Substitutions in a minibinder against a tail fiber assembly protein

We start with a helical minibinder of 73 residues, lying against a tail fiber assembly protein from Enterobacteriaceae. Every structure and every verdict on binding here is computed; none is measured.

The target sequence: MNTYKFSSNIFYPYALEQDYRAAGTWPDDGCDVSDAVYREFTAEPPPGKMRITGVDGMPAWQALPPLTKEQLVNLMEQQRQMLRSKADLEISWRQDAADAGMITEKEMAELALWKTYRVLVMRLDSSTVPKIIWPSLPETINN

The starting binder: GKTRFEELFDKASDRVSGNPLAKIYLNLYRPQIEKLYDALKKNKGKSEAAIDHLIDESLIQAAAEARQRARLQ

Structure prediction before any mutation:
Amino acid sequence: MNTYKFSSNIFYPYALEQDYRAAGTWPDDGCDVSDAVYREFTAEPPPGKMRITGVDGMPAWQALPPLTKEQLVNLMEQQRQMLRSKADLEISWRQDAADAGMITEKEMAELALWKTYRVLVMRLDSSTVPKIIWPSLPETINN
Amino acid sequence: GKTRFEELFDKASDRVSGNPLAKIYLNLYRPQIEKLYDALKKNKGKSEAAIDHLIDESLIQAAAEARQRARLQ
């Protein structure tokens, strides 16, 4: 018994066919597939593979394509934001201690390192992907 | 409050919650799927169930791809 239509790498359940037609998204093409095919191709892919629509219109496994430059720039910007947020947290309470006249000598040195780090992170040029050299985290200060 | 898309995306994010790198890759795929959701919601008379199911299926695939890319690192 076929309970799904597979079209353009998406499984459309026949139980929702009328809902998809009302939404204008029920596909005109595609292949009816069994529950077993659905379960196989919605489970975890084999290592390094992703589901595609094969030449016969059925699901198949294909090697992951390389990321585009646009995708690499997006990943770099996500990393920048994460590192900026960490630096903001480390700066914020140390700056409060300085403003309150409570900062220790160690905290003052760390504050200066985190401020320098944040500047370097924000100055990185995303156009140089994939060759990005991230500044080292100040966390290596022990004592 | 959360939008409906944010609720669906949170479900997908939970599928990769034990893998910080996979969460980063999932965020890479989010904008295209959100744009699809917004386009589908513009049409009058649309079934919420069909739209939600289509977006959820797309997010399940994106989470799987995110996990595979995280394994390659």

The binder's third helix makes most of the contact. It runs from the target's D19 and Y20, past the strand residues I10 and R51, to the loops carrying E44, P45, L64 and L67. The binder's second helix sets I24, Y25 and L28 against a target helix around L75 and Q78, and the loop between these binder helices reaches the target's D19 and A23. Each trial alters the best design so far, which we call the incumbent.

1. We begin with A to Y at position 50, Q to F at 68 and R to M at 69. A50 rests against the target's D19 and Y20, Q68 hydrogen-bonds to the backbone of its P45 and G48, and R69 lies along its L64 and L67 while bonding to its P65 backbone. Predicted binding is reduced, and the binder settles differently. Y50 keeps the same neighbours, but F68 now meets the target's L67 and L75, and M69 its L75 and Q79. Neither of these side chains can bond to the backbone, which may explain the move.

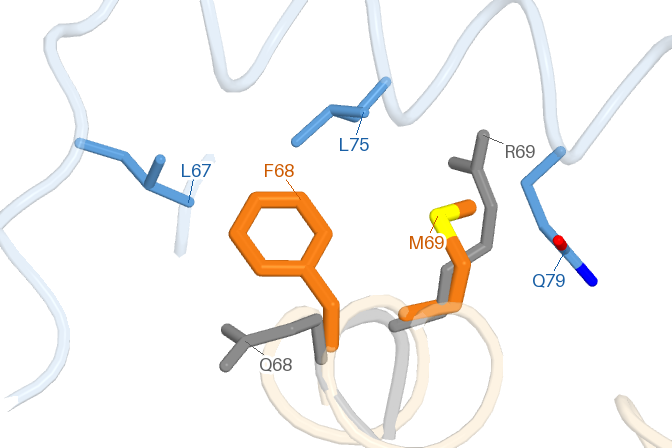
Q to F at 68 and R to M at 69 near the target's L67, L75 and Q79, with the old binder laid onto the new pose, old side chains gray, new ones orange and target residues blue. Only one of the repeated predictions is pictured each time, with dashes for its possible hydrogen bonds; the text counts only contacts that most of the models share.

2. Next come S to D at position 47, A to I at 50 and A to V at 64. S47 touches the target's D19, A50 its D19 and Y20, and A64 its P45. Predicted binding is essentially unchanged. I50 adds the target's A23 and V64 its M50, but D47 only skims the surface, and the binder's H53 loses the target's P13 and L16. Gains and losses may cancel.

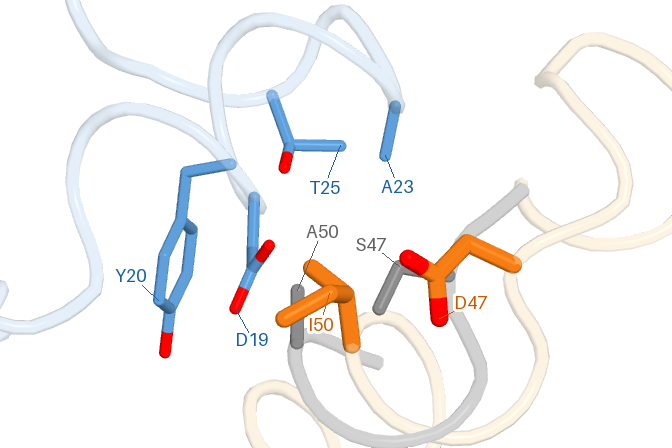
A to I at 50 and S to D at 47, beside the target's D19, Y20, A23 and T25.

3. Now we take G to V at position 45, K to W at 46 and R to S at 71. G45 and R71 just brush the target, while K46 touches its A23 and bonds to that residue's backbone. The variant is predicted to bind about as tightly as the incumbent. W46 spreads over the target's Y20, A23 and T25, V45 stays marginal, and S71 has no lasting partner. The ring's added surface may only make up for the lost hydrogen bond.

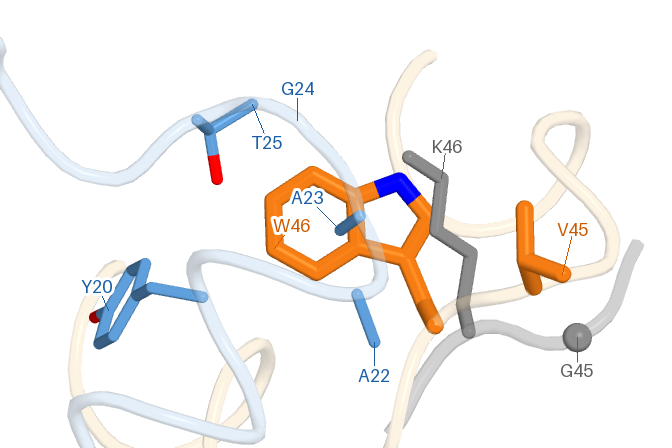
K to W at 46 and G to V at 45, with the target's Y20, A22, A23, G24 and T25.

4. Here the substitution is E to Q at position 57, where the glutamate grazes the target's F11 and Y38. Predicted binding stays level. Q57 settles against the target's I10 and F11 and bonds to the F11 backbone. An amide can donate a hydrogen bond where a carboxylate cannot, but the contacts do not explain why this brings no gain.

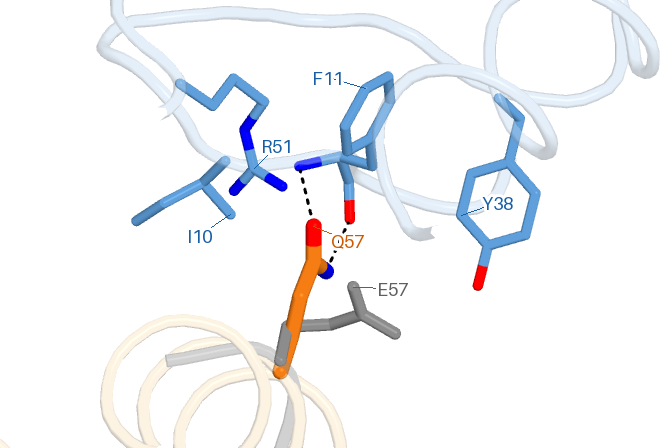
E to Q at 57, among the target's I10, F11, Y38 and R51.

5. Consider R to K at position 69, the arginine that lies along the target's L64 and L67 and bonds to its P65 backbone. Predicted binding is far weaker, and the complex can no longer be modelled reliably. Lysine keeps the positive charge, so charge alone seems insufficient. Arginine's broad, flat end may be what lets it cover the leucines and reach the backbone together.

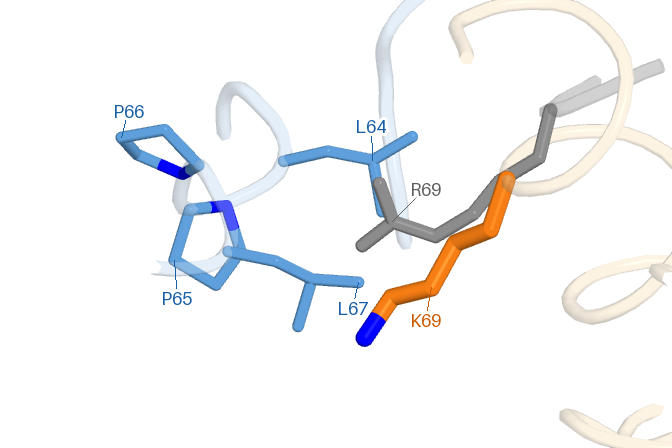
R to K at 69, next to the target's L64, P65, P66 and L67.

6. We turn to I to M at position 24, Y to W at 29 and A to D at 50. I24 has a backbone hydrogen bond to the target's Q78, Y29 brushes its Q71, and A50 sits against its D19 and Y20. This design is predicted to bind much more weakly, with no trustworthy placement. An aspartate beside the target's D19 could be repelled, but the trial cannot separate the substitutions.

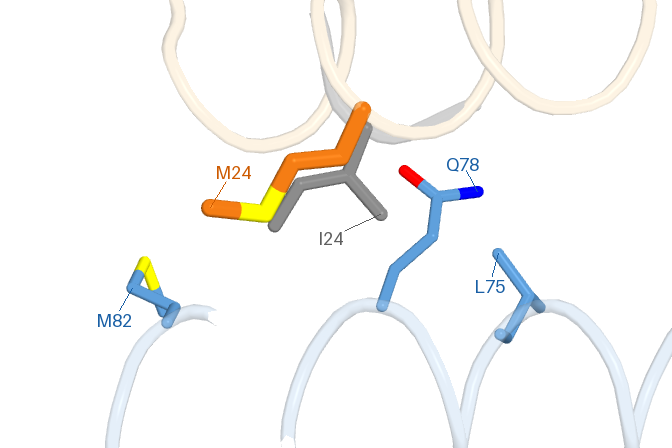
I to M at 24 near the target's L75, Q78 and M82, with the variant laid onto the earlier design's pose.

7. This trial combines L to F at position 28, A to D at 50 and L to E at 54. L28 nestles among the target's Q71, N74 and L75, A50 adjoins its D19 and Y20, and L54 covers its I10 and Y12. Predicted binding is sharply reduced, and the binder's position is uncertain. D50 is again a suspect, though a charge on the hydrophobic patch under position 54, or crowding at 28, could also be responsible.

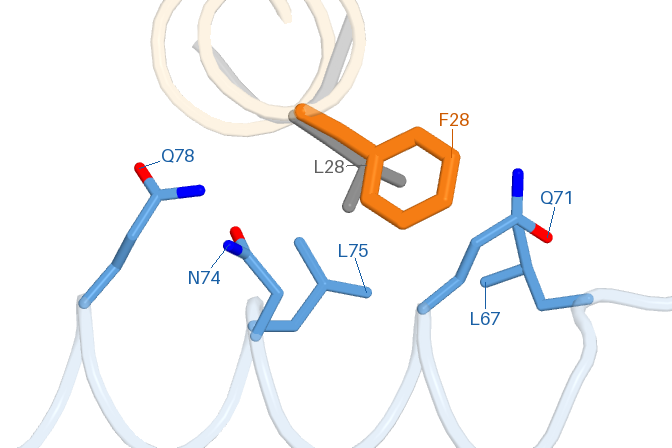
L to F at 28 by the target's L67, Q71, N74, L75 and Q78, with the variant laid onto the earlier design's pose.

8. Now I to M at position 24 stands alone, replacing a residue that holds the target's Q78 through a backbone hydrogen bond. Predicted binding is improved, and this becomes the incumbent. M24 keeps that bond and lies across the target's L75, Q78, Q79 and M82. A long, flexible side chain probably follows the helix surface better than branched isoleucine. The drop in trial 6 therefore points toward W29, D50 or the combination.

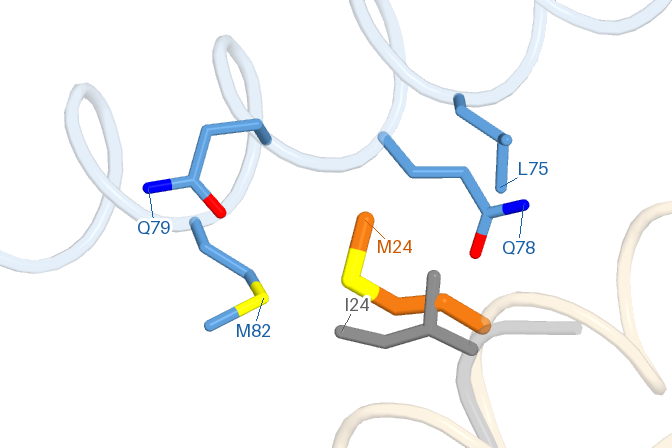
I to M at 24, against the target's L75, Q78, Q79 and M82.

9. With M24 in place, we try L to Y at position 40, L to I at 54 and L to F at 72. L40 touches the target's T25, L54 its I10, Y12 and Y20, and L72 its L64. There is no real change in predicted binding. Y40 and I54 keep their partners, F72 moves to the target's P47 and G48, and the binder's R71 loses a salt bridge to the target's E44. These positions seem to tolerate such hydrophobic exchanges, at least together.

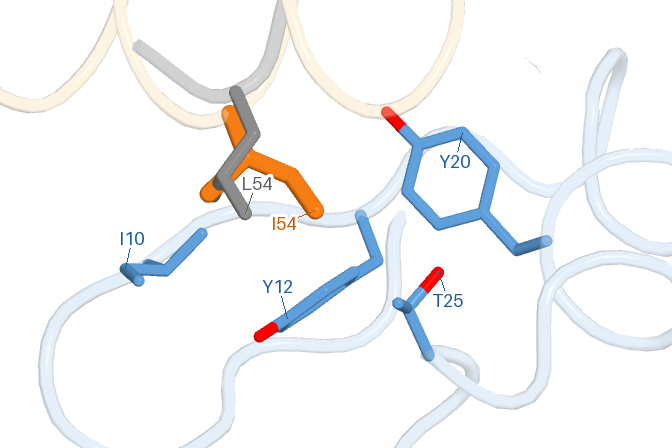
L to I at 54, with the target's I10, Y12, Y20 and T25.

10. Take N to Y at position 27, where the asparagine touches and hydrogen-bonds to the target's Q78. The variant is predicted to bind more weakly. Y27 only grazes the target's Q78 and M82, and the binder's M24 loses its hold on the target's L75 and Q78. The small amide apparently fits a spot where a ring disturbs its neighbours.

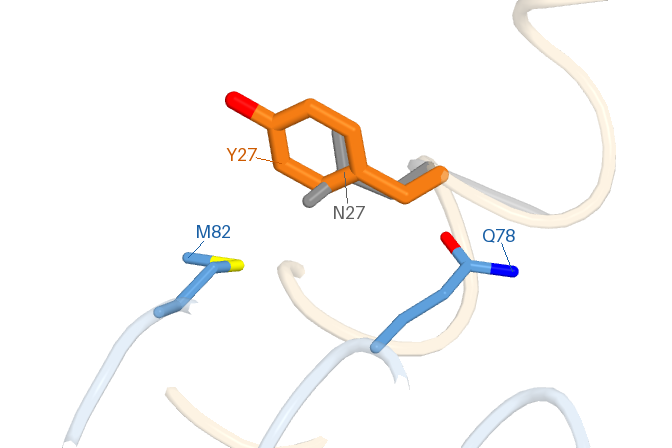
N to Y at 27, near the target's Q78 and M82.

11. Along the third helix we have H to N at position 53, E to D at 65 and Q to E at 68. H53 touches the target's P13 and L16 and bonds to its Y20, E65 rests on its M50, and Q68 bonds to its E44 and the backbone of its P45 and G48. Predicted binding falls steeply, leaving no dependable model of the complex. E68 would plausibly face an acid and backbone carbonyls with no hydrogen to donate, though shortening the other side chains may matter too.

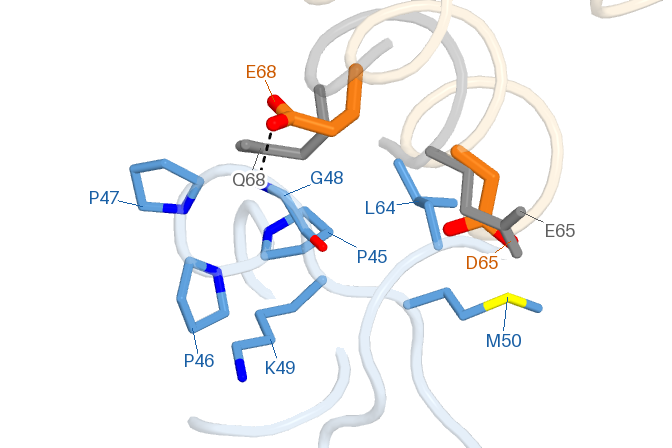
Q to E at 68 and E to D at 65, with the target's P45 through M50 and L64.

12. The next substitution is Y to W at position 25, whose ring lies against the target's L67 and L75. Here predicted binding is much weaker. W25 touches the same leucines, but the binder's M24 and N27 lose their hydrogen bonds to the target's Q78. The larger ring may wedge the helices apart, so keeping a residue's own contacts is no guarantee of fit.

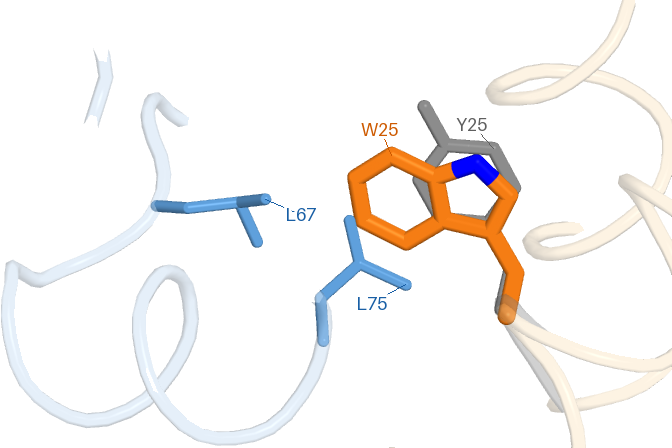
Y to W at 25, beside the target's L67 and L75.

13. We now make K to L at position 46, E to Q at 57 and R to Y at 69. In the incumbent, K46 skims the target's A22 and E57 its Y38, while R69 engages its L64, L67 and P65 backbone. The design is predicted to bind more tightly, and all these substitutions are carried forward. L46 covers the target's Y20 and A23, and Q57 bonds to its F11 backbone. Y69 preserves arginine's contacts, supporting the idea that a flat group with a hydrogen-bond donor matters more than charge. Q57 alone made no difference earlier, but we cannot assign the gain to any single substitution.

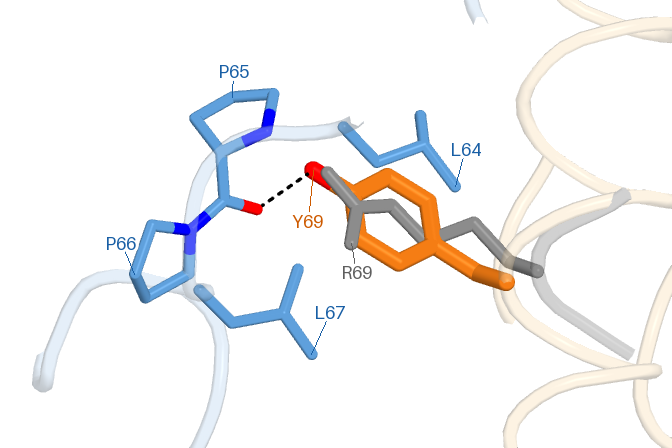
R to Y at 69, along the target's L64, P65, P66 and L67.

14. On this new incumbent we try I to W at position 60, which makes only glancing contact with the target's T42. Predicted binding is much the same. W60 rests on the target's T42 and A43, perhaps too far toward the rim of the interface for the extra surface to help.

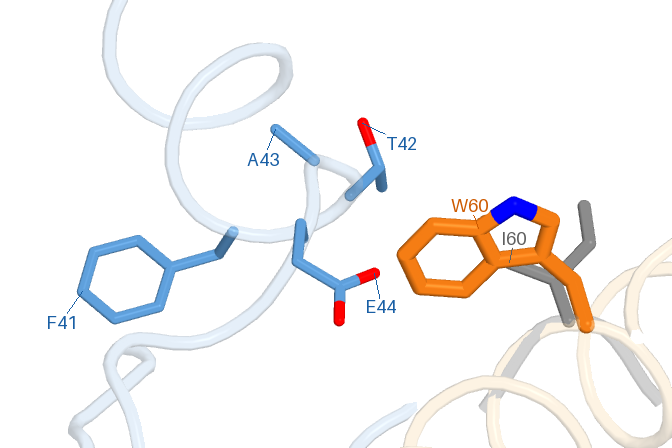
I to W at 60, by the target's F41, T42, A43 and E44.

15. Here we have N to T at position 27, A to R at 50 and Q to K at 68. N27 bonds to the target's Q78, A50 sits against its Y20, and Q68 bonds to its E44, P45 and G48. Predicted binding is greatly reduced, and no placement is convincing. Threonine may be too short, arginine too bulky, or lysine unable to reproduce the amide's bonds; we cannot tell which.

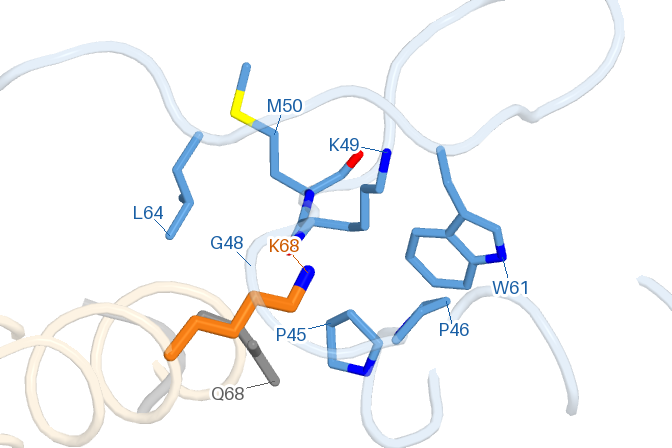
Q to K at 68 near the target's P45, P46, G48, K49, M50, W61 and L64, with the variant laid onto the earlier design's pose.

16. Consider A to L at position 64, where the binder's alanine touches the target's P45. Predicted binding is stronger, and the substitution is kept. The binder's L64 extends across the target's A43, E44 and P45. Leucine probably covers loop surface that alanine leaves open. The shorter valine, in the mixed and neutral trial 2, did not reach A43 or E44.

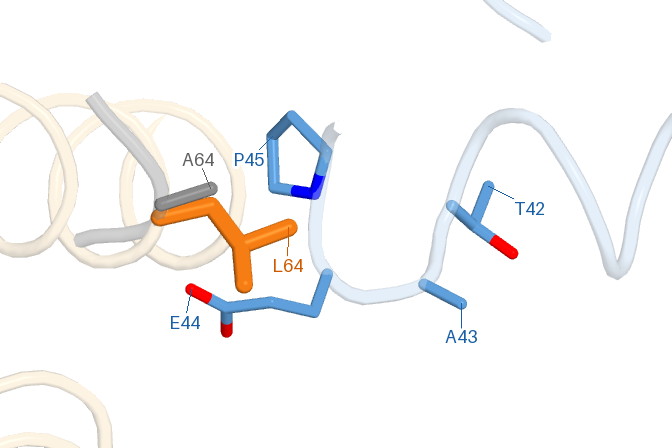
A to L at 64, against the target's T42, A43, E44 and P45.

The design from trial 16 is the best overall. It carries M24, L46, Q57, L64 and Y69, has a confidently modelled interface, and is predicted to bind far more tightly than the start.

Its sequence: GKTRFEELFDKASDRVSGNPLAKMYLNLYRPQIEKLYDALKKNKGLSEAAIDHLIDQSLIQAALEARQYARLQ

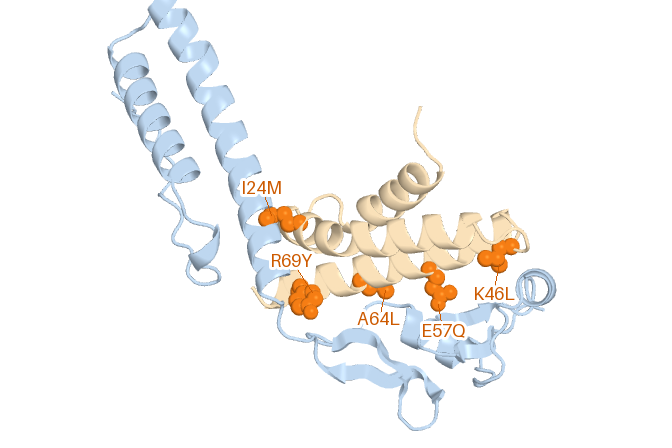
The final complex, with the target pale blue, the binder pale orange and side chains that differ from the start as orange spheres.

So what does this target want? The predictions favor flexible hydrophobic side chains where there is surface to cover: methionine at binder position 24 against the target's L75 and Q78, and leucine at 64 against its P45 loop. These are the gains shown by single substitutions. They also favor a flat hydrogen-bond donor, tyrosine or arginine, at 69, and keeping asparagine at 27 and tyrosine at 25. With less certainty, they favor leucine at 46, glutamine at 57, an uncharged residue at 50, a hydrophobic one at 54, and glutamine at 68 to bond with the target's backbone.

They argue against tryptophan at 25, tyrosine at 27 and lysine at 69. Every design that puts a charge at 50 or replaces Q68 also has weaker predicted binding, although other substitutions always come along. Added bulk seems to help only where it leaves the neighbouring contacts in place.